# Changes to a nanobody directed at the ribonuclease P protein

The target was the ribonuclease P protein component from Alphaproteobacteria.

Target sequence: MRRRRIDTLKRRAEFLATRNGARWATPFFALEAIKRGPEATEGARFGFTVSKKVGGAVERNRIKRRLKEAVAQVQASAARAGFDYVLIARRPALDATFDALVAELAKAIGRVNTQKPGRQNRKPAAKGKAP

Starting nanobody (VHH), numbered sequentially: QLQLVESGGGLVQAGGSLRLSCTASGSVDYMGWFRQGPGKEREFVAYITWSSGTTYYADSVKGRFTISRDNAKNTLYLQMNSLKSEDTAVYYCAAISNPYDGNDVWGKGTRVTVSS

Structure prediction before any mutation:
């Protein structure tokens, strides 16, 4: 019930580093995660990427706010200390119910928390093929 | 390479019903429906997680549309009831075949026209 402030990633290098970690994509976002180091014990941190391809400025701000609120709800029970997480927004996050965003985020965090550190997932994201 | 084939679009009167189908040629982790109405951006309609069968809907269709699947036929369905003119759109089937890669696959779409 208590809402804690979200510790955010500040530097581009931190965002880029999660690409070398675990990944899970949903219709609403992709989630990347990496442990900062074998002995990292400080709290989880989150980054939010909402590119211009996702929508106009108002839409992107709404998506970002909705994703931040979803993180605020799930981070205490789902996120692991010492991990960096990056949510890469997808346009359906605009129209999804908030409960759907929360549920899929909790699942995605569980998925990335149980993956081995990512040696294999260096493939660049493929461009989406939209009709 | 994963392919998605939609069917079931057509012309229907307001208040009517229509059922869309989408058959996938291979394994998927998420499948869903999106639509693009005249002059509008493509929008999310519904999706289903393939492993658990959990469903999610856009607010605009909740209570009127039902997404479902047939695992044996690798086929996704969208039952559309109480159709309104604003439901007129091209409906696209979409899938995430491997969430660890994040690649989306899209069908070519099927047109639904709701006349008043």
């Amino acid at each position: 019930m208590r809402r804690r402030r979200i510790d955010t990633l500040k530097r581009r290098a931190e965002f880029l580093a999660t690409r070398n970690g675990a990944r899970w994509a949903t219709p609403f976002f992709a989630l990347e995660a990496i442990k900062r180091g074998p002995e990292a014990t400080e709290g989880a941190r989150f980054g939010f990427t909402v590119s211009k391809k996702v929508g106009g400025a108002v839409e992107r701000n709404r998506i970002k706010r909705r994703l931040k609120e979803a993180v605020a709800q799930v981070q205490a029970s789902a996120a692991r200390a010492g991990f960096d997480y990056v949510l890469i927004a997808r346009r359906p996050a605009l129209d999804a119910t908030f409960d759907a965003l929360v549920a899929e985020l909790a699942k995605a965090i569980g998925r990335v928390n149980t993956q081995k550190p990512g040696r294999q997932n260096r493939k660049p994201a493929a461009k989406g093929k939209a009709p | 390479q994963l392919q998605l084939v939609e069917s079931g679009g057509g012309l229907v009167q307001a208040g009517g019903s229509l059922r869309l189908s989408c058959t996938a040629s291979g394994s998927v982790d998420y499948m869903g429906w999106f639509r693009q109405g005249p002059g509008k951006e493509r929008e999310f309609v519904a999706y289903i997680t393939w492993s658990s069968g959990t469903t999610y809907y856009a607010d605009s269709v909740k209570g009127r549309f039902t997404i479902s699947r047939d695992n044996a036929k690798n086929t996704l369905y969208l039952q559309m009831n109480s159709l309104k003119s604003e439901d007129t759109a091209v409906y696209y089937c979409a899938a995430i075949s491997n969430p660890y890669d994040g690649n989306d696959v899209w069908g070519k779409g099927t047109r639904v026209t709701v006349s008043s």

All structures and binding effects were predicted by computation, and none was measured experimentally.

## I to F at position 96

The first trial enlarged binder I96, which rested against target T26 and P27. The change was predicted to be very harmful, and the starting design was kept. The variant could not be placed reliably, perhaps because a rigid aromatic ring did not fit where isoleucine had.

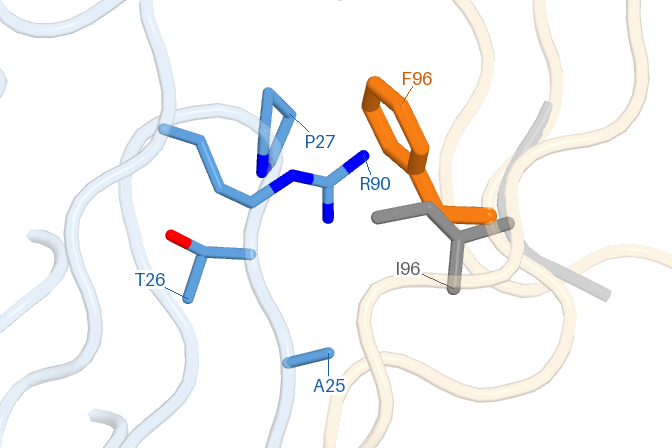
I to F at position 96, laid onto the earlier pose, with the old side chain gray, the new one orange and target A25, T26, P27 and R90 blue. Only one of the repeated predictions is pictured each time, with dashes for its possible hydrogen bonds; a bond that most other predictions lack is treated as absent in the text.

## S to E at position 97 and D to Y at position 104

Binder S97 had no steady target contact, while D104 formed a salt bridge with target R90. The pair came out behind in the prediction and was dropped. E97 found no partner, Y104 lay against target R90 and hydrogen-bonded to the P27 backbone, and the binder's G102 backbone bonded to R90. The lost charge pairing or the new glutamate could have been responsible.

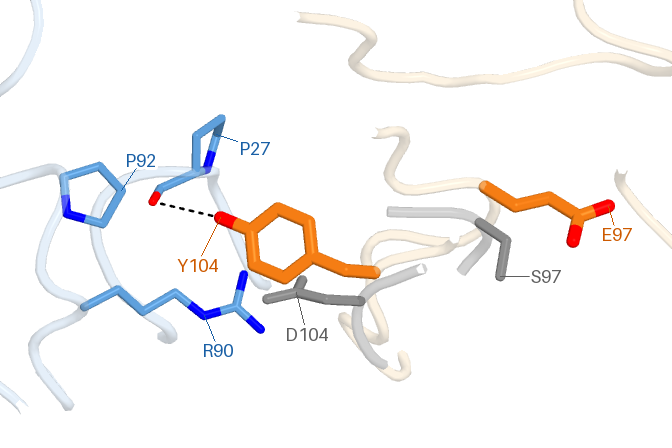
S to E at position 97 and D to Y at position 104, with target P27, R90 and P92.

## Y to V at position 47

Binder Y47 leaned on P27 in a target loop. Valine was predicted to be harmless but offered no gain, so tyrosine stayed. V47 still reached P27, suggesting that a small nonpolar side chain sufficed for this contact.

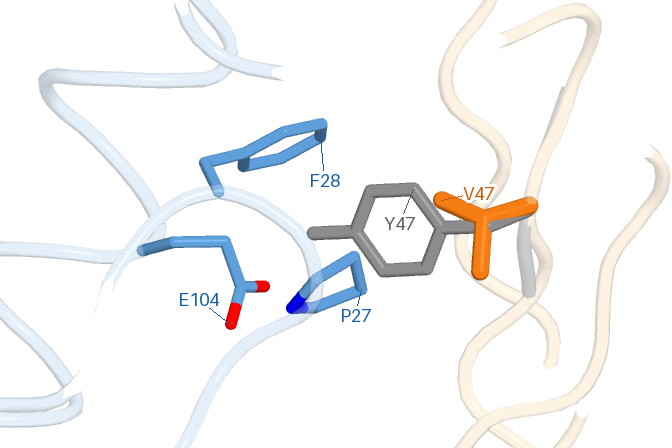
Y to V at position 47, with target P27, F28 and E104.

## V to T at position 28 and D to Y at position 104

This trial changed binder V28, which had no steady partner, and again removed the salt bridge to target R90. It was predicted to weaken binding and was discarded. No dependable placement emerged, so contacts could not show which change mattered.

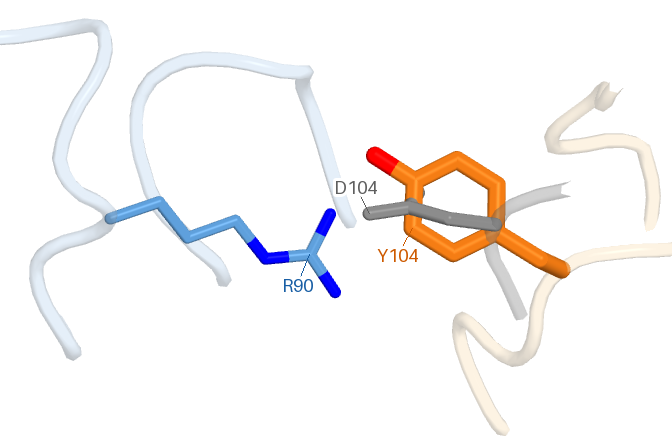
D to Y at position 104, with target R90.

## Y to W at position 47 and T to S at position 54

Binder Y47 touched target P27, whereas T54 made no consistent contact. The modelled interface deteriorated, and neither change was kept. W47 still met P27, S54 remained unengaged, and binder T49 gained a hydrogen bond to target E104. These contacts did not explain the decline.

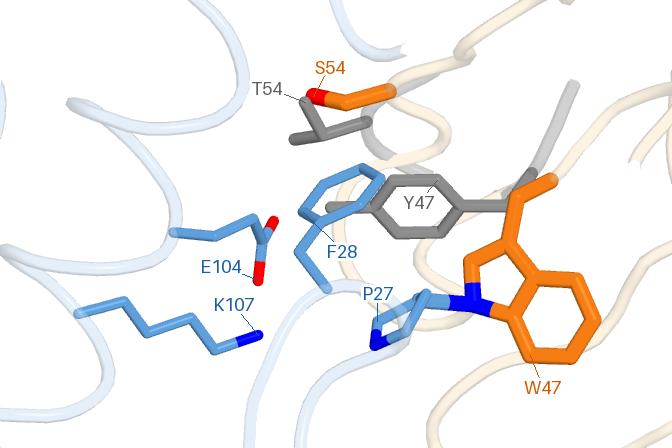
Y to W at position 47 and T to S at position 54, with target P27, F28, E104 and K107.

## Y to V at position 47 and Y to W at position 100

Binder Y47 sat against target P27, and Y100 against target W24 and Q115. Replacing both left the prediction about level, so the starting design remained the best design so far. V47 retained its contact, and W100 spread across target R23, W24, R111 and K116. Reaching more residues evidently brought no net advantage.

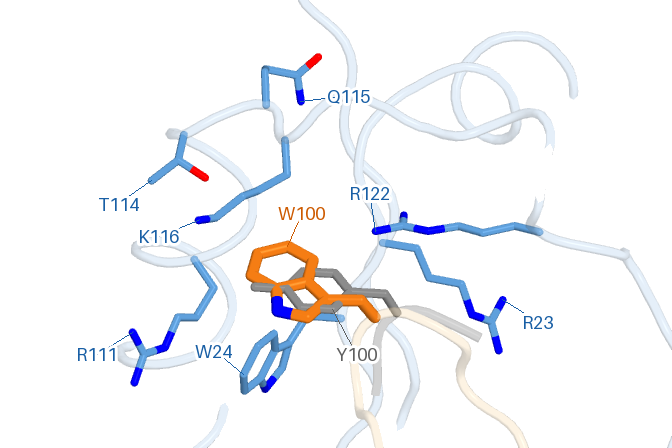
Y to W at position 100, with target residues including R23, W24, R111 and K116.

## Y to F at position 30

Binder Y30 hydrogen-bonded to target W24 and E104 and nestled against both, as well as T26 and P27. Removing its hydroxyl was predicted to weaken binding greatly, and tyrosine was retained. The variant had no reliable placement, suggesting that those bonds, bridging a target strand and helix, anchored the nanobody.

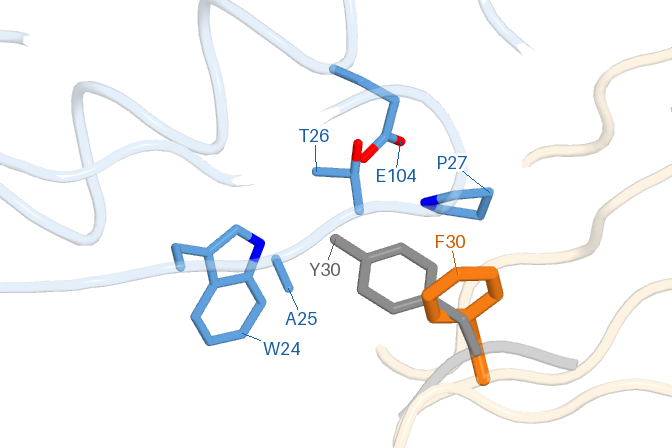
Y to F at position 30, laid onto the earlier pose, with target W24, T26, P27 and E104.

## Y to W at position 30 and P to L at position 99

Binder Y30 bridged target W24 and E104, while P99 touched W24 and shared a backbone hydrogen bond with target A25. The changes were predicted to be harmful and were set aside. The complex was too uncertain to interpret, though tryptophan probably could not reproduce the hydroxyl's geometry, and leucine may have contributed.

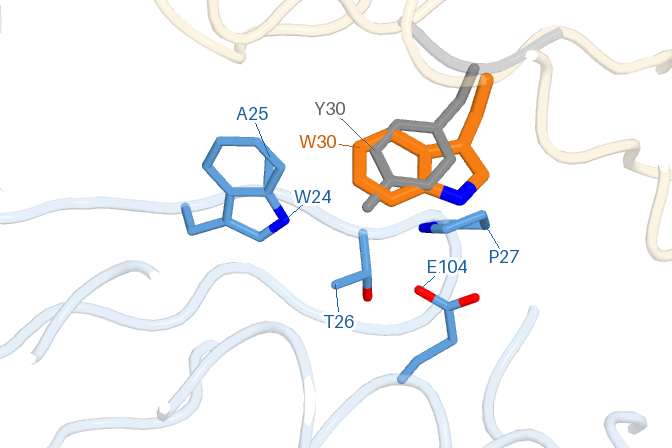
Y to W at position 30, with target W24, T26, P27 and E104.

## Y to R at position 47 and G to F at position 102

Binder Y47 contacted target P27, and G102 only grazed target R23 and A25. The variant came out far behind in the prediction and was rejected. Its placement was uncertain. A charge beside nonpolar P27, or a bulky ring replacing flexible glycine, might have disrupted the fit.

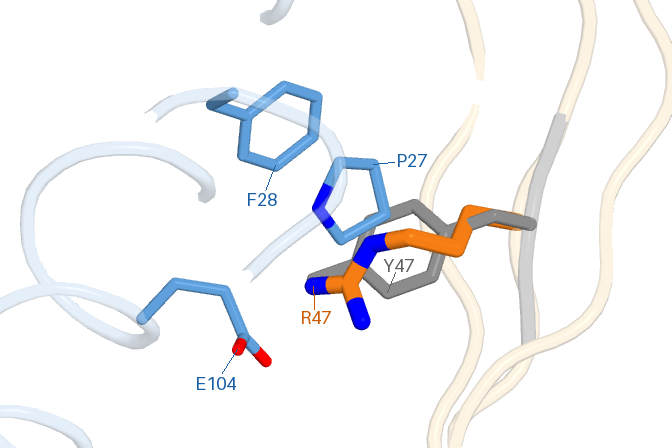
Y to R at position 47, laid onto the earlier pose, with target P27, F28 and E104.

## T to Y at position 54 and Y to N at position 56

Binder T54 lacked a steady partner, while Y56 lay against target helix residues A100 and E104, hydrogen-bonding to the latter. The modelled interface deteriorated, and the pair was dropped. Y54 met target D99, A100 and A103 and bonded to the D99 backbone, while N56 touched target F28 and A100. These gains may not have repaid the lost grip on E104.

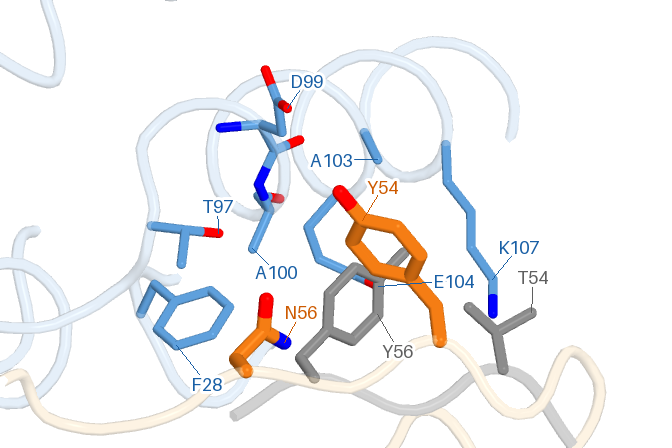
T to Y at position 54 and Y to N at position 56, with target F28, D99, A100, A103 and E104.

## Y to T at position 30 and P to Y at position 99

This trial shortened binder Y30, the link to target W24 and E104, and enlarged P99, which adjoined target W24 and A25. It was predicted to be very harmful, leaving the starting design in place. No trustworthy arrangement emerged. Threonine was probably too short for the link, although its effect was not isolated.

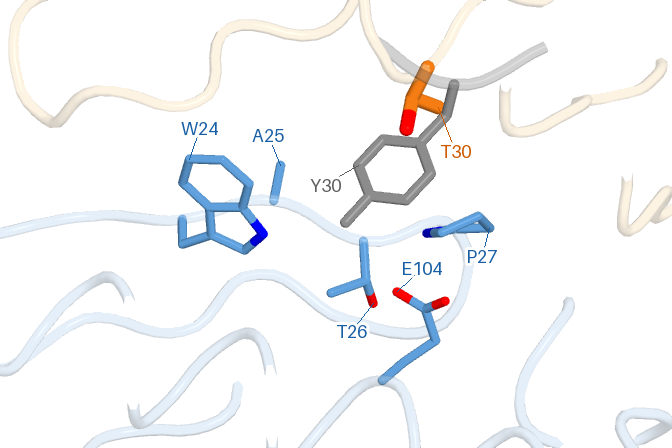
Y to T at position 30, with target W24, T26, P27 and E104.

## P to A at position 99 and N to G at position 103

Binder P99 engaged target W24 and the A25 backbone, whereas N103 merely brushed target A126. The changes were predicted to strengthen binding greatly, and this became the best design so far.

Neither new residue held a steady contact, but binder D29 and N98 now met target W24, and I96 reached A25. Binder Y100 left W24, F44 left target F28, and an unfavorable approach between binder E43 and target D95, both negative, disappeared. A more flexible loop may have let neighboring residues settle better, though neither change could be credited alone.

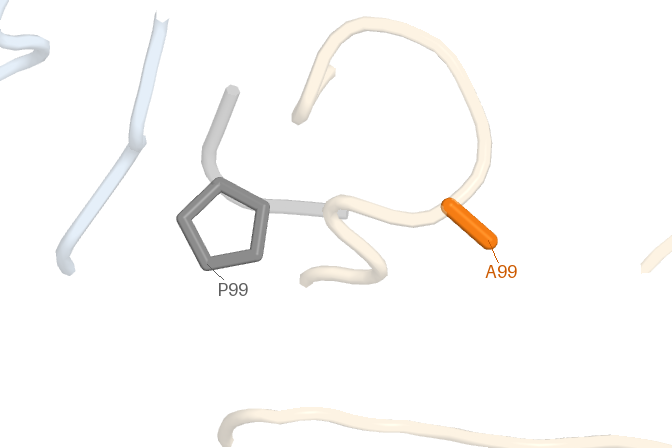
P to A at position 99, with the old binder laid onto the new pose and no target residue near enough to draw.

## T to P at position 49 and G to I at position 103

In the updated binder, T49 skimmed target E104 and K107, and G103 had no steady partner. The pair came out behind in the prediction and was not adopted. P49 stayed equally peripheral, and I103 grazed target A125. Binder A99 took up proline's former contacts, while D29 and N98 lost target W24. Stiffening the backbone may have partly undone the preceding rearrangement.

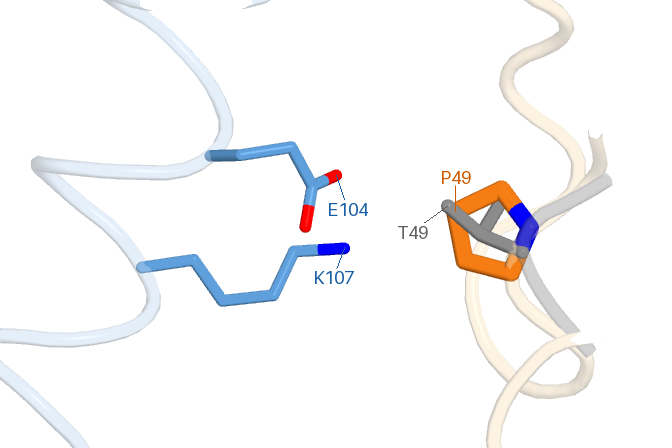
T to P at position 49, with target E104 and K107.

## Y to S at position 30

Binder Y30 still hydrogen-bonded to target W24 and E104 and covered T26 and P27. With serine, the modelled interface deteriorated sharply, so tyrosine stayed. S30 scarcely reached P27, suggesting that the hydroxyl needed tyrosine's ring to position it.

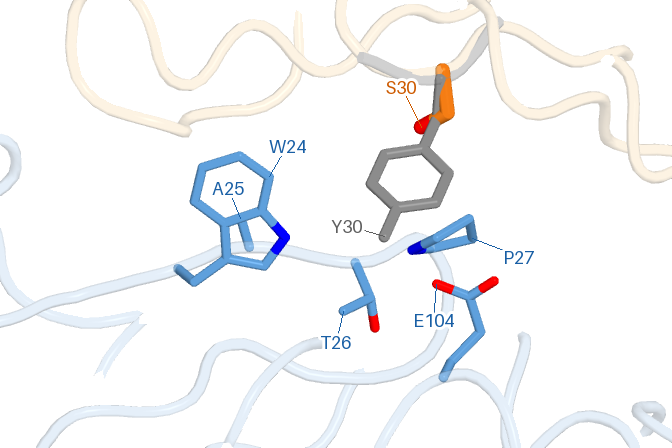
Y to S at position 30, with target W24, T26, P27 and E104.

## D to Y at position 104

Binder D104, salt-bridged to target R90, was now changed alone. The variant came out ahead in the prediction and became the best design so far. Y104 rested on target P27 and hydrogen-bonded to its backbone. The nanobody shifted, bringing its L2 to target A125 and Y47 to F28, while its F44 and Y56 lost target D95 and F28, respectively.

The new contacts apparently outweighed the salt bridge. The earlier setbacks with this change may have reflected its companion changes or the original loop.

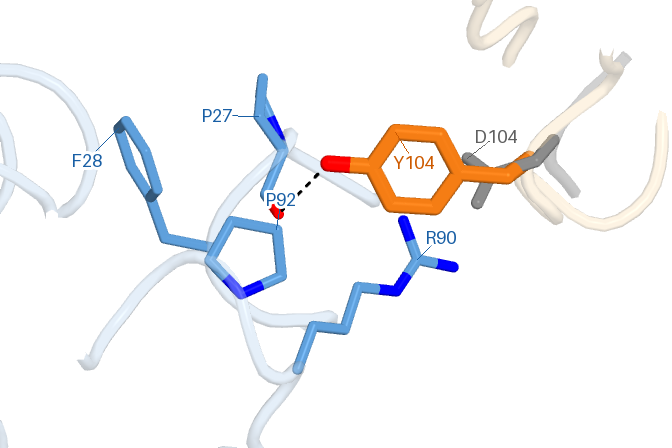
D to Y at position 104, with target P27, F28, R90 and P92.

## N to F at position 98 and G to M at position 103

Binder N98 lay against target W24 and A25 and hydrogen-bonded to the A25 backbone, while G103 hardly reached target R90. The pair was predicted to be very harmful and was discarded. F98 kept only W24, M103 remained marginal, and binder L2 and D29 lost their holds on target A125 and W24. Phenylalanine's inability to form a side-chain hydrogen bond was a plausible cause, as was the loss of glycine's flexibility.

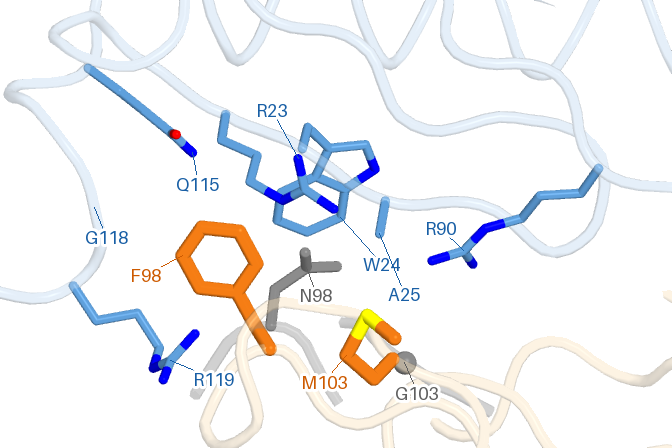
N to F at position 98 and G to M at position 103, with target residues including W24, A25 and R90.

## The final design and what the predictions favored

The best design overall carried P to A at position 99, N to G at position 103 and D to Y at position 104. It came out far ahead of the start, with a confidently predicted interface.

Final sequence: QLQLVESGGGLVQAGGSLRLSCTASGSVDYMGWFRQGPGKEREFVAYITWSSGTTYYADSVKGRFTISRDNAKNTLYLQMNSLKSEDTAVYYCAAISNAYDGGYVWGKGTRVTVSS

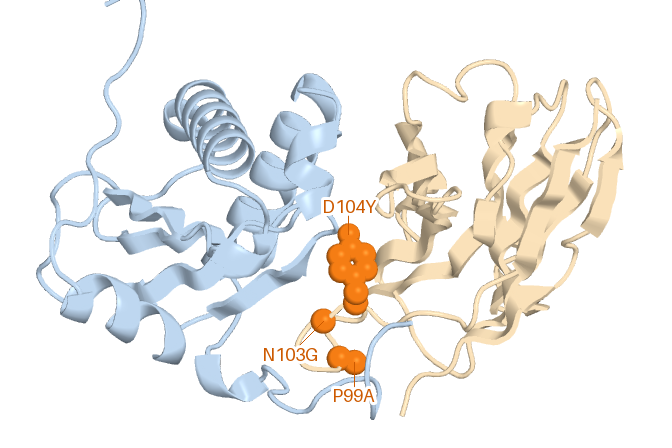
The final complex, with the target pale blue, the binder pale orange and the changed side chains as orange spheres.

The predictions favored a binder that gripped the target from W24 to F28 and reached E104 on the helix. Binder position 30 needed tyrosine, apparently for both its ring and its hydroxyl. Isoleucine was preferred over phenylalanine at 96, and paired changes suggested keeping hydrogen-bonding asparagine at 98 and tyrosine at 56. Small residues at 99 and 103 were favored together, and in that setting so was tyrosine at 104. Position 47 tolerated nonpolar valine in the starting design.

The predictions disfavored every variant lacking binder Y30 and, less conclusively because the changes came in pairs, a positive charge at 47 or bulky side chains at 99, 102 and 103.